# Nanobody variants against a Pannonibacter HicB-like antitoxin

The target is the HicB-like antitoxin of toxin-antitoxin system domain-containing protein from Pannonibacter.

Target sequence: MIRYVAFLHQDEGPGYGISFPDFPGCISAGDTLDEAIQMGTEALGFHTEVMREYGEVIPAPRDLDAILADESLAEWREGATFTHVPLIMDKGA

Starting nanobody (VHH), numbered sequentially along the chain: EVQLVESGGGLVQPGGSLRLSCAASGFLFALYLMSWVRQAPGKGLEWIGFIDILGGTDYNPSLKSLVTISRDNSKNTLYLQMNSLRAEDTATYYCATSLHFSLSRLDYDYWGQGTTVTVSS

Computed backbone of the complex, before any changes:
Amino acid sequence: MIRYVAFLHQDEGPGYGISFPDFPGCISAGDTLDEAIQMGTEALGFHTEVMREYGEVIPAPRDLDAILADESLAEWREGATFTHVPLIMDKGA
Amino acid sequence: EVQLVESGGGLVQPGGSLRLSCAASGFLFALYLMSWVRQAPGKGLEWIGFIDILGGTDYNPSLKSLVTISRDNSKNTLYLQMNSLRAEDTATYYCATSLHFSLSRLDYDYWGQGTTVTVSS
Repeated sequence: MIRYVAFLHQDEGPGYGISFPDFPGCISAGDTLDEAIQMGTEALGFHTEVMREYGEVIPAPRDLDAILADESLAEWREGATFTHVPLIMDKGA
Repeated sequence: EVQLVESGGGLVQPGGSLRLSCAASGFLFALYLMSWVRQAPGKGLEWIGFIDILGGTDYNPSLKSLVTISRDNSKNTLYLQMNSLRAEDTATYYCATSLHFSLSRLDYDYWGQGTTVTVSS
């Protein structure tokens, strides 16, 4: 099972944002932490589906240690909680 | 190169409606959360809302009853529908996108140049 690191941020309102350092632009949100994770999981699956349709290469997951060591991500991970989200391929994948 | 170009602004009477468009190019539009932000004359930036890659929307609570954000991925176009316009809705309207989530709803990597809406009788 392939899993990717996700960043979870609590925004200024009551909601949560979820994003993926391995997939710039793959961003979703939810009113609760659990909802944000659920929406992020769906967004990741959709994002990779679209990438395959356009012939884009799906990046290999970086582990948490690599993400934390990458200084180019420092501002992005500020204030984040980290989790791992499985890439759930569609049933025929 | 990434380009975002807003259009559809102009003069509209109070109580009127207007739909703004944002034409996107230079990136895979369907893969990006898109946002609308506005700036009234002499004021700071005000976040309007976003639409994510799944079509889910979130809005500034003070504007939620007045606006609807939609996207057409086949046309690489983001839309903002505004209804029941008031003088205080006079502003420059920007579309924007980001590669990452930011705690500020106003911190985007790419911005359009904006389109101006004037609500006046």

Every structure and every effect on binding described here is a computed prediction, not a measurement.

## 1. I53W/L99F

Here's the takeaway for I53W/L99F: predicted binding deteriorates. Both substitutions replace an aliphatic side chain with a larger aromatic one, at binder position 53 in CDR2 and 99 in CDR3. Neither this candidate nor the starting design is placed reliably on the target, so contacts cannot explain the drop, and neither substitution can be blamed alone. The starting design stays.

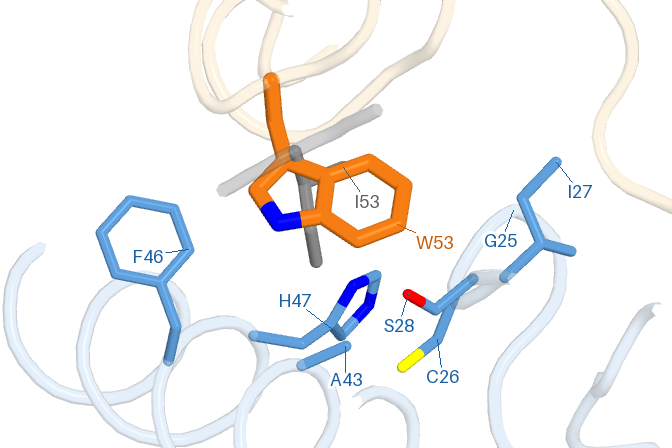
I53W near target C26, A43, F46 and H47, with the old side chain in gray, the new one in orange and target residues in blue. Only one of the repeated predictions is pictured each time, with dashes for its possible hydrogen bonds; some don't hold up in repeat predictions, and the text doesn't count them.

## 2. I53D

I53D is predicted to be unfavorable for binding. It puts a negative charge in place of a branched hydrocarbon in CDR2. A preference for a nonpolar residue here is plausible, but the binder's position is too uncertain to confirm it. I53 stays.

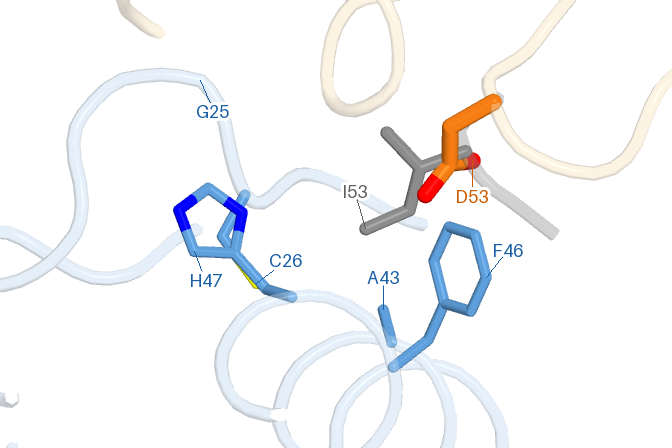
I53D with target G25, C26, A43, F46 and H47.

## 3. H100G

Logged H100G. Predicted affinity for the target: worsened. Glycine removes this CDR3 side chain and frees the backbone, either of which could be costly. With no dependable model of either complex, the cause remains open, and the candidate is dropped.

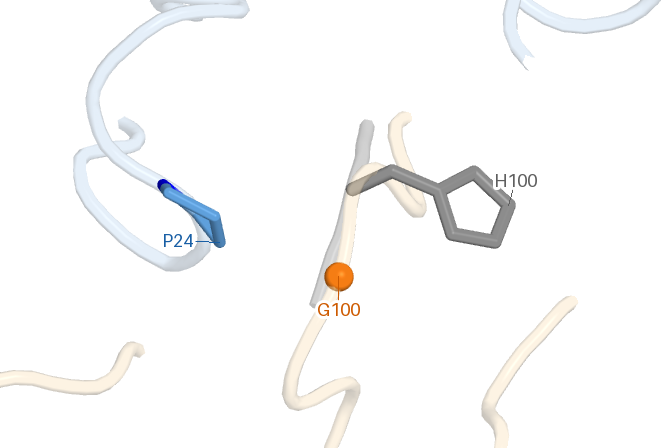
H100G near target P24, with the old binder laid onto the new pose.

## 4. L54F

Of the starting design and the L54F variant, neither is predicted to be the better binder. This CDR2 position remains hydrophobic while gaining a ring, and how the binder sits on the target is still unresolved. L54 is retained.

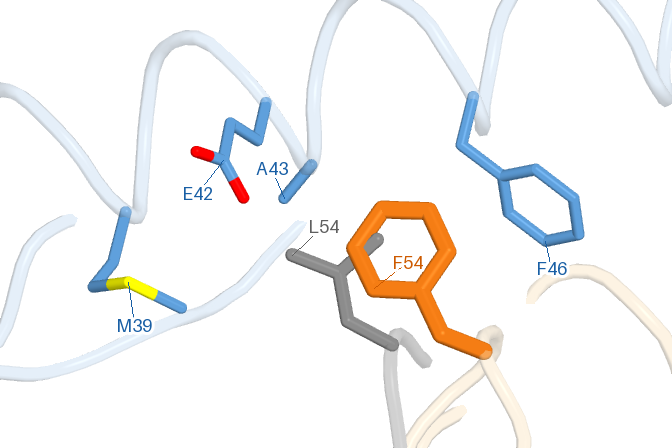
L54F with target M39, E42, A43 and F46.

## 5. H100L/F101Y

The takeaway for H100L/F101Y: predicted binding improves greatly. The binder now has a well-defined placement, with both CDR3 residues at the interface. L100 nestles against target F7, S19, F20, P21 and W76, a largely nonpolar patch that should suit leucine better than polar histidine. Y101 lies against target H9, G17 and I27, hydrogen bonds to D11 and makes a backbone hydrogen bond to S19.

Tyrosine has a hydroxyl to offer the target's aspartate, which phenylalanine lacks. Both substitutions make chemical sense, but they arrive together and the credit cannot be divided. This candidate becomes the best design so far.

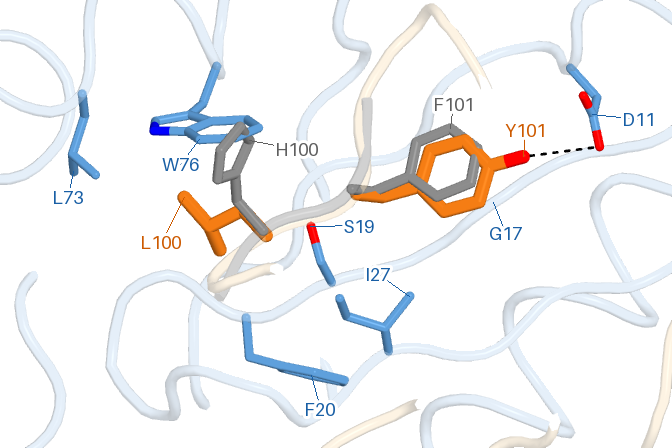
H100L/F101Y with target D11, G17, S19, F20, I27 and W76.

## 6. L99K

L99K is favorable for predicted binding. Like the leucine before it, this CDR3 lysine rests against target P24 and shares a main-chain hydrogen bond with target G25. Lysine's long hydrocarbon stem can stand in for leucine while its charged tip tolerates water, but the unchanged contacts do not account for the gain. K99 is carried forward with L100 and Y101.

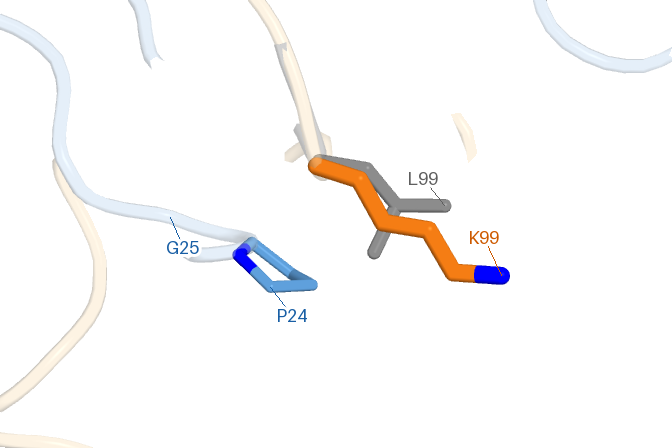
L99K beside target P24 and G25.

## 7. S98Y/D107G

Logged S98Y/D107G. Computed affinity: sharply worsened. In the best design so far, CDR3 residue S98 contacts target W76 and binder D107 grazes it. The much larger Y98 meets target I27 instead, G107 has no consistent partner, and binder D109 also loses W76. The bulky ring, the flexible glycine or both may reshape the loop beside that tryptophan. Neither is kept.

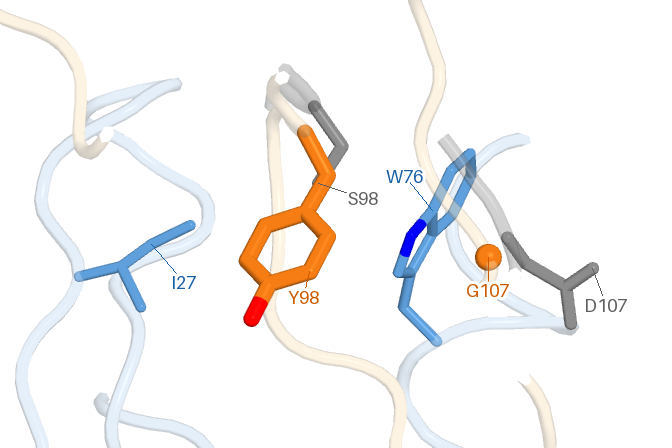
S98Y/D107G with target I27 and W76.

## 8. Y32F

Between the best design so far and the Y32F variant, the prediction favors neither as a binder. Either ring at this CDR1 position sits against target P24 and G25, which suggests that the tyrosine hydroxyl adds little. Y32 stays.

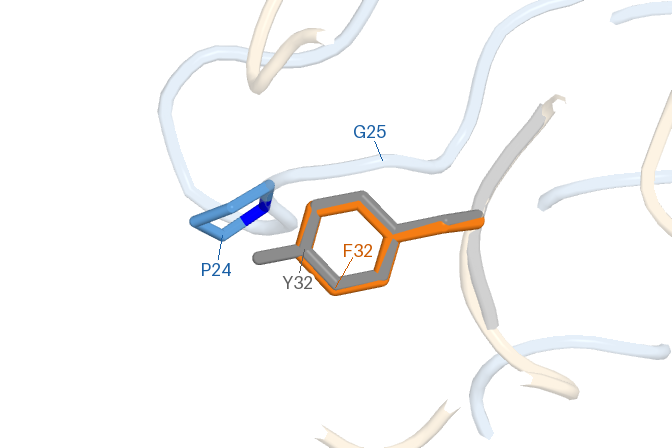
Y32F beside target P24 and G25.

## 9. Y32L

Here's the takeaway for Y32L: modelled binding deteriorates severely. Where Y32 covers target P24 and G25, the leucine variant cannot be placed on the target with any certainty. Since phenylalanine is tolerated, hydrophobicity alone seems insufficient. A flat aromatic face probably fits the proline and glycine surface better than a branched chain does. The candidate is set aside.

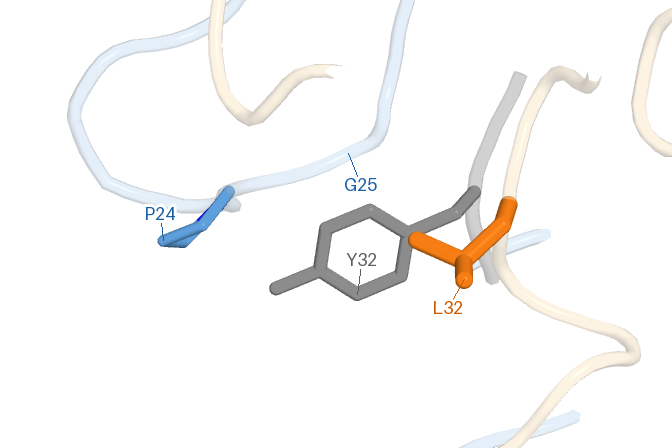
Y32L with target P24 and G25.

## 10. L100N

L100N is expected to be unfavorable for binding. Asparagine retains the contact with target W76 but gives up F7, S19, F20 and P21. Elsewhere, binder Y101 loses its backbone hydrogen bond to target S19, and binder D109 separates from W76. Asparagine is close to leucine in size, so the likely problem is a polar amide facing a nonpolar patch. L100 stays, and it may also help position its neighbors.

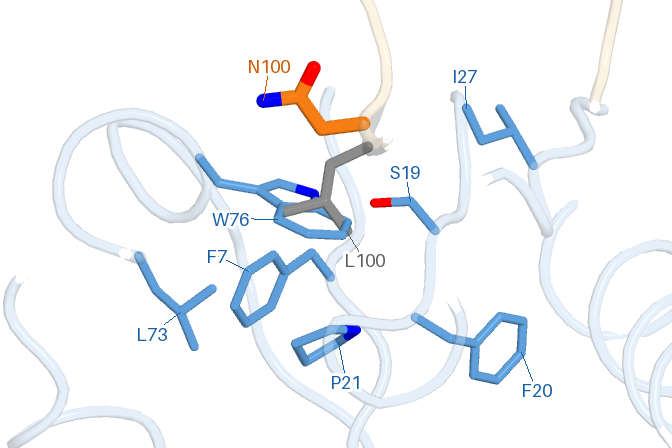
L100N among target F7, S19, F20, P21 and W76.

## 11. D109M

Logged D109M. Predicted affinity: maintained. Methionine, near the end of CDR3, leans on target W76 as aspartate does. Binder F50 gains a contact with target A29, and binder R105 with target D11, without a net benefit. The negative charge at 109 appears dispensable, but the best design so far is unchanged.

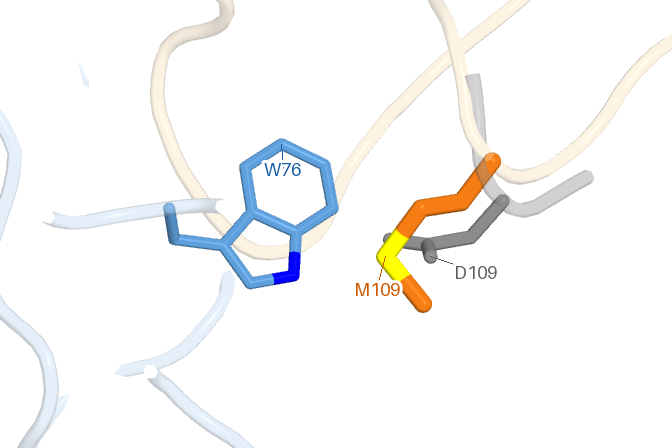
D109M beside target W76.

## 12. Y101N

Of the best design so far and the Y101N variant, the better predicted binder is the former, by a wide margin. Y101 spans target H9, G17 and I27 and hydrogen bonds to D11 and S19. With asparagine, the complex no longer has a trustworthy arrangement. An amide can form hydrogen bonds, but this one is probably too short to cover that surface and reach D11. Y101 is retained.

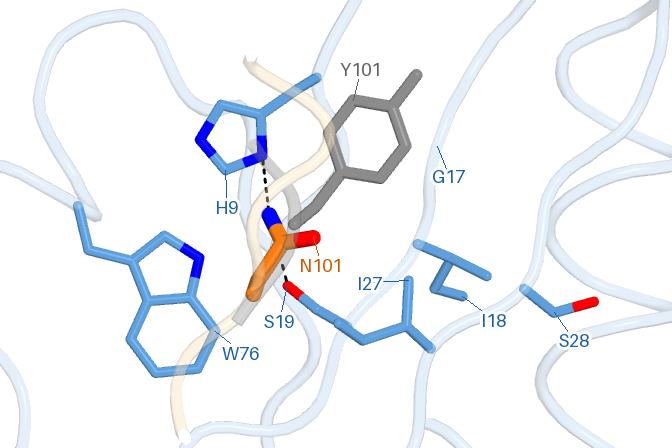
Y101N with target H9, G17, S19 and I27.

## 13. I53V/D107W

The takeaway for I53V/D107W: computed binding deteriorates. In CDR2, I53 contacts target C26 and the helix residues A43, F46 and H47, whereas the shorter valine reaches only A43 and F46. In CDR3, W107 makes fuller contact with target W76 than the glancing aspartate does. Lost packing at 53 is a reasonable explanation, although a cost from the bulky tryptophan cannot be excluded. Both substitutions are dropped.

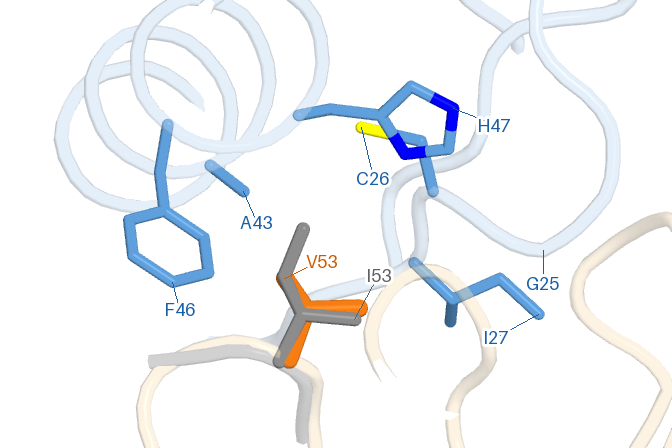
I53V with target C26, A43, F46 and H47.

## 14. L54R/Y101R

L54R/Y101R is strongly unfavorable for predicted binding. L54 lies along target E42, A43 and F46; R54 forms a salt bridge with E42 and keeps F46, but leaves A43. R101 abandons all of the tyrosine's partners and touches target W76 instead.

The disruption spreads: binder L33 loses its main-chain hydrogen bond with target G25, binder D52 its hydrogen bond to target S28, and binder I53 its contact with target A43. The new salt bridge apparently cannot offset these losses, though each arginine's share is unknown. Neither is kept.

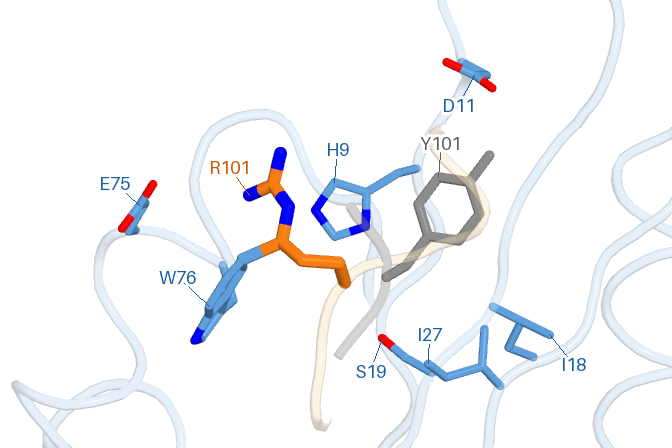
Y101R with target H9, D11, S19, I27 and W76.

## 15. D109E

Logged D109E. Modelled affinity: maintained. Glutamate extends the acidic side chain by a methylene and still meets target W76, which binder S102 now touches too. Aspartate, glutamate and methionine all perform similarly, so position 109 looks permissive. D109 stays.

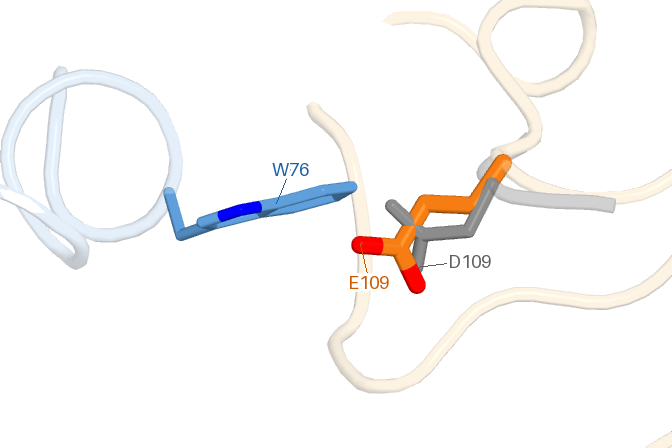
D109E beside target W76.

## 16. Y101I

Between the best design so far and the Y101I variant, the former is expected to bind better. Isoleucine preserves contact with target G17 and I27, lies against S19 and keeps the backbone hydrogen bond to it. It loses target H9 and the hydrogen bond to D11. The penalty is milder than with asparagine, suggesting that nonpolar bulk does part of the job and tyrosine's reach and hydroxyl add to it. Y101 remains.

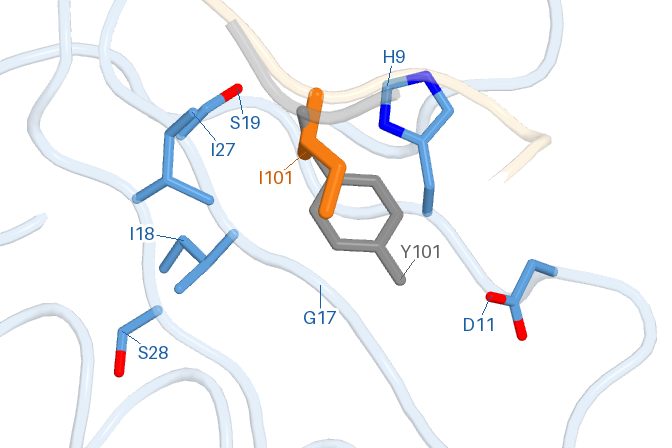
Y101I with target H9, D11, G17, S19 and I27.

## 17. L103P

Here's the takeaway for L103P: predicted binding improves. Leucine at this CDR3 position touches target H9, while proline touches both H9 and D11, residues that binder Y101 also engages. Proline restricts the backbone, so it may hold the loop in a shape that suits this part of the target. P103 is carried forward.

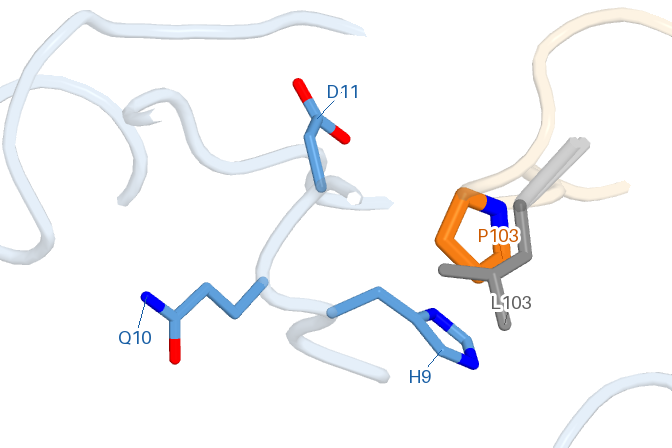
L103P beside target H9, Q10 and D11.

## 18. F50M/L54Y

F50M/L54Y is predicted to be highly unfavorable for binding. In CDR2, F50 rests on target A29, which methionine only brushes. Y54 keeps the leucine's contacts with target A43 and F46 but loses E42. Binder L31 also loses its backbone hydrogen bond to target H47, binder D52 its hydrogen bond to target S28, and binder I53 its contact with A43. Removing a ring at 50, adding one at 54 or both may shift CDR1 and CDR2 against the target. The candidate is dropped.

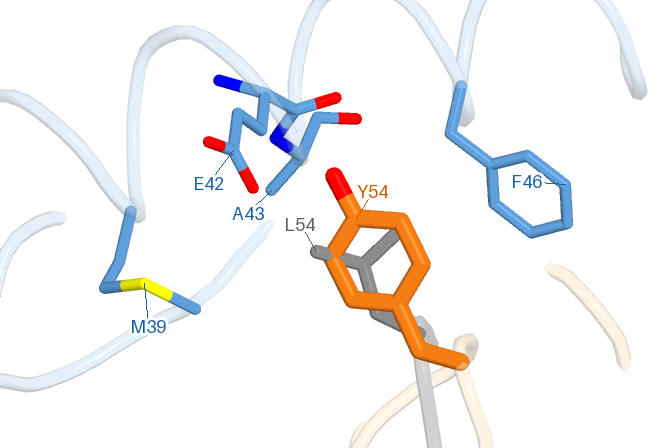
L54Y with target M39, E42, A43 and F46.

## The best design and what the target favors

The best design overall is candidate 17, which carries L99K/H100L/F101Y/L103P, all in CDR3. It is predicted to bind far better than the starting design, and its interface is modelled with confidence.

Final sequence: EVQLVESGGGLVQPGGSLRLSCAASGFLFALYLMSWVRQAPGKGLEWIGFIDILGGTDYNPSLKSLVTISRDNSKNTLYLQMNSLRAEDTATYYCATSKLYSPSRLDYDYWGQGTTVTVSS

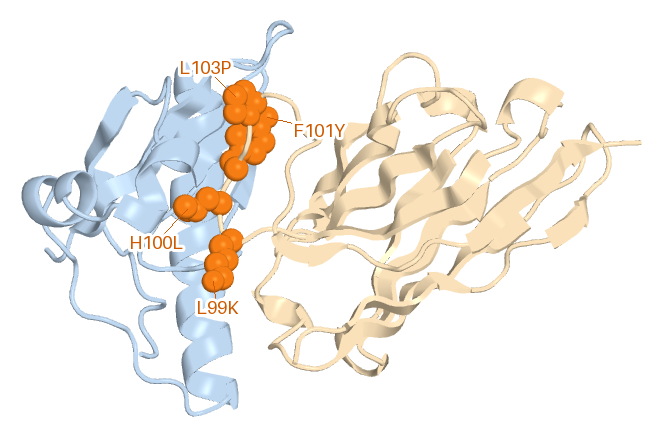
The whole final complex, with the target in pale blue, the binder in pale orange and the side chains that differ from the start as orange spheres.

In CDR3, the predictions favor leucine at 100 for the nonpolar patch around target F7, F20, P21 and W76, and tyrosine at 101 to cover target H9, G17 and I27 while hydrogen bonding to D11 and S19. They prefer lysine at 99 and proline at 103 to leucine. In the final model, binder R105 adds a salt bridge to target D11, although no substitution tests its value.

In CDR1, they favor an aromatic ring at 32 against target P24 and G25, where binder L33 and K99 both pair with the G25 backbone. Binder L28, A30 and L31, also untested, extend the interface over the stretch from target H47 to E56. In CDR2, they favor keeping hydrophobic I53 and L54 against the helix bearing target A43 and F46, and F50 against target A29, though much of that evidence comes from paired substitutions.

The predictions argue against glycine or asparagine at binder position 100, shorter side chains at 101, leucine at 32 and aspartate at 53. The pairs S98Y/D107G, L54R/Y101R and F50M/L54Y are especially costly, while position 109 tolerates both acidic and nonpolar residues. Overall, they favor well-fitted nonpolar and aromatic side chains that leave the surrounding hydrogen bonds intact.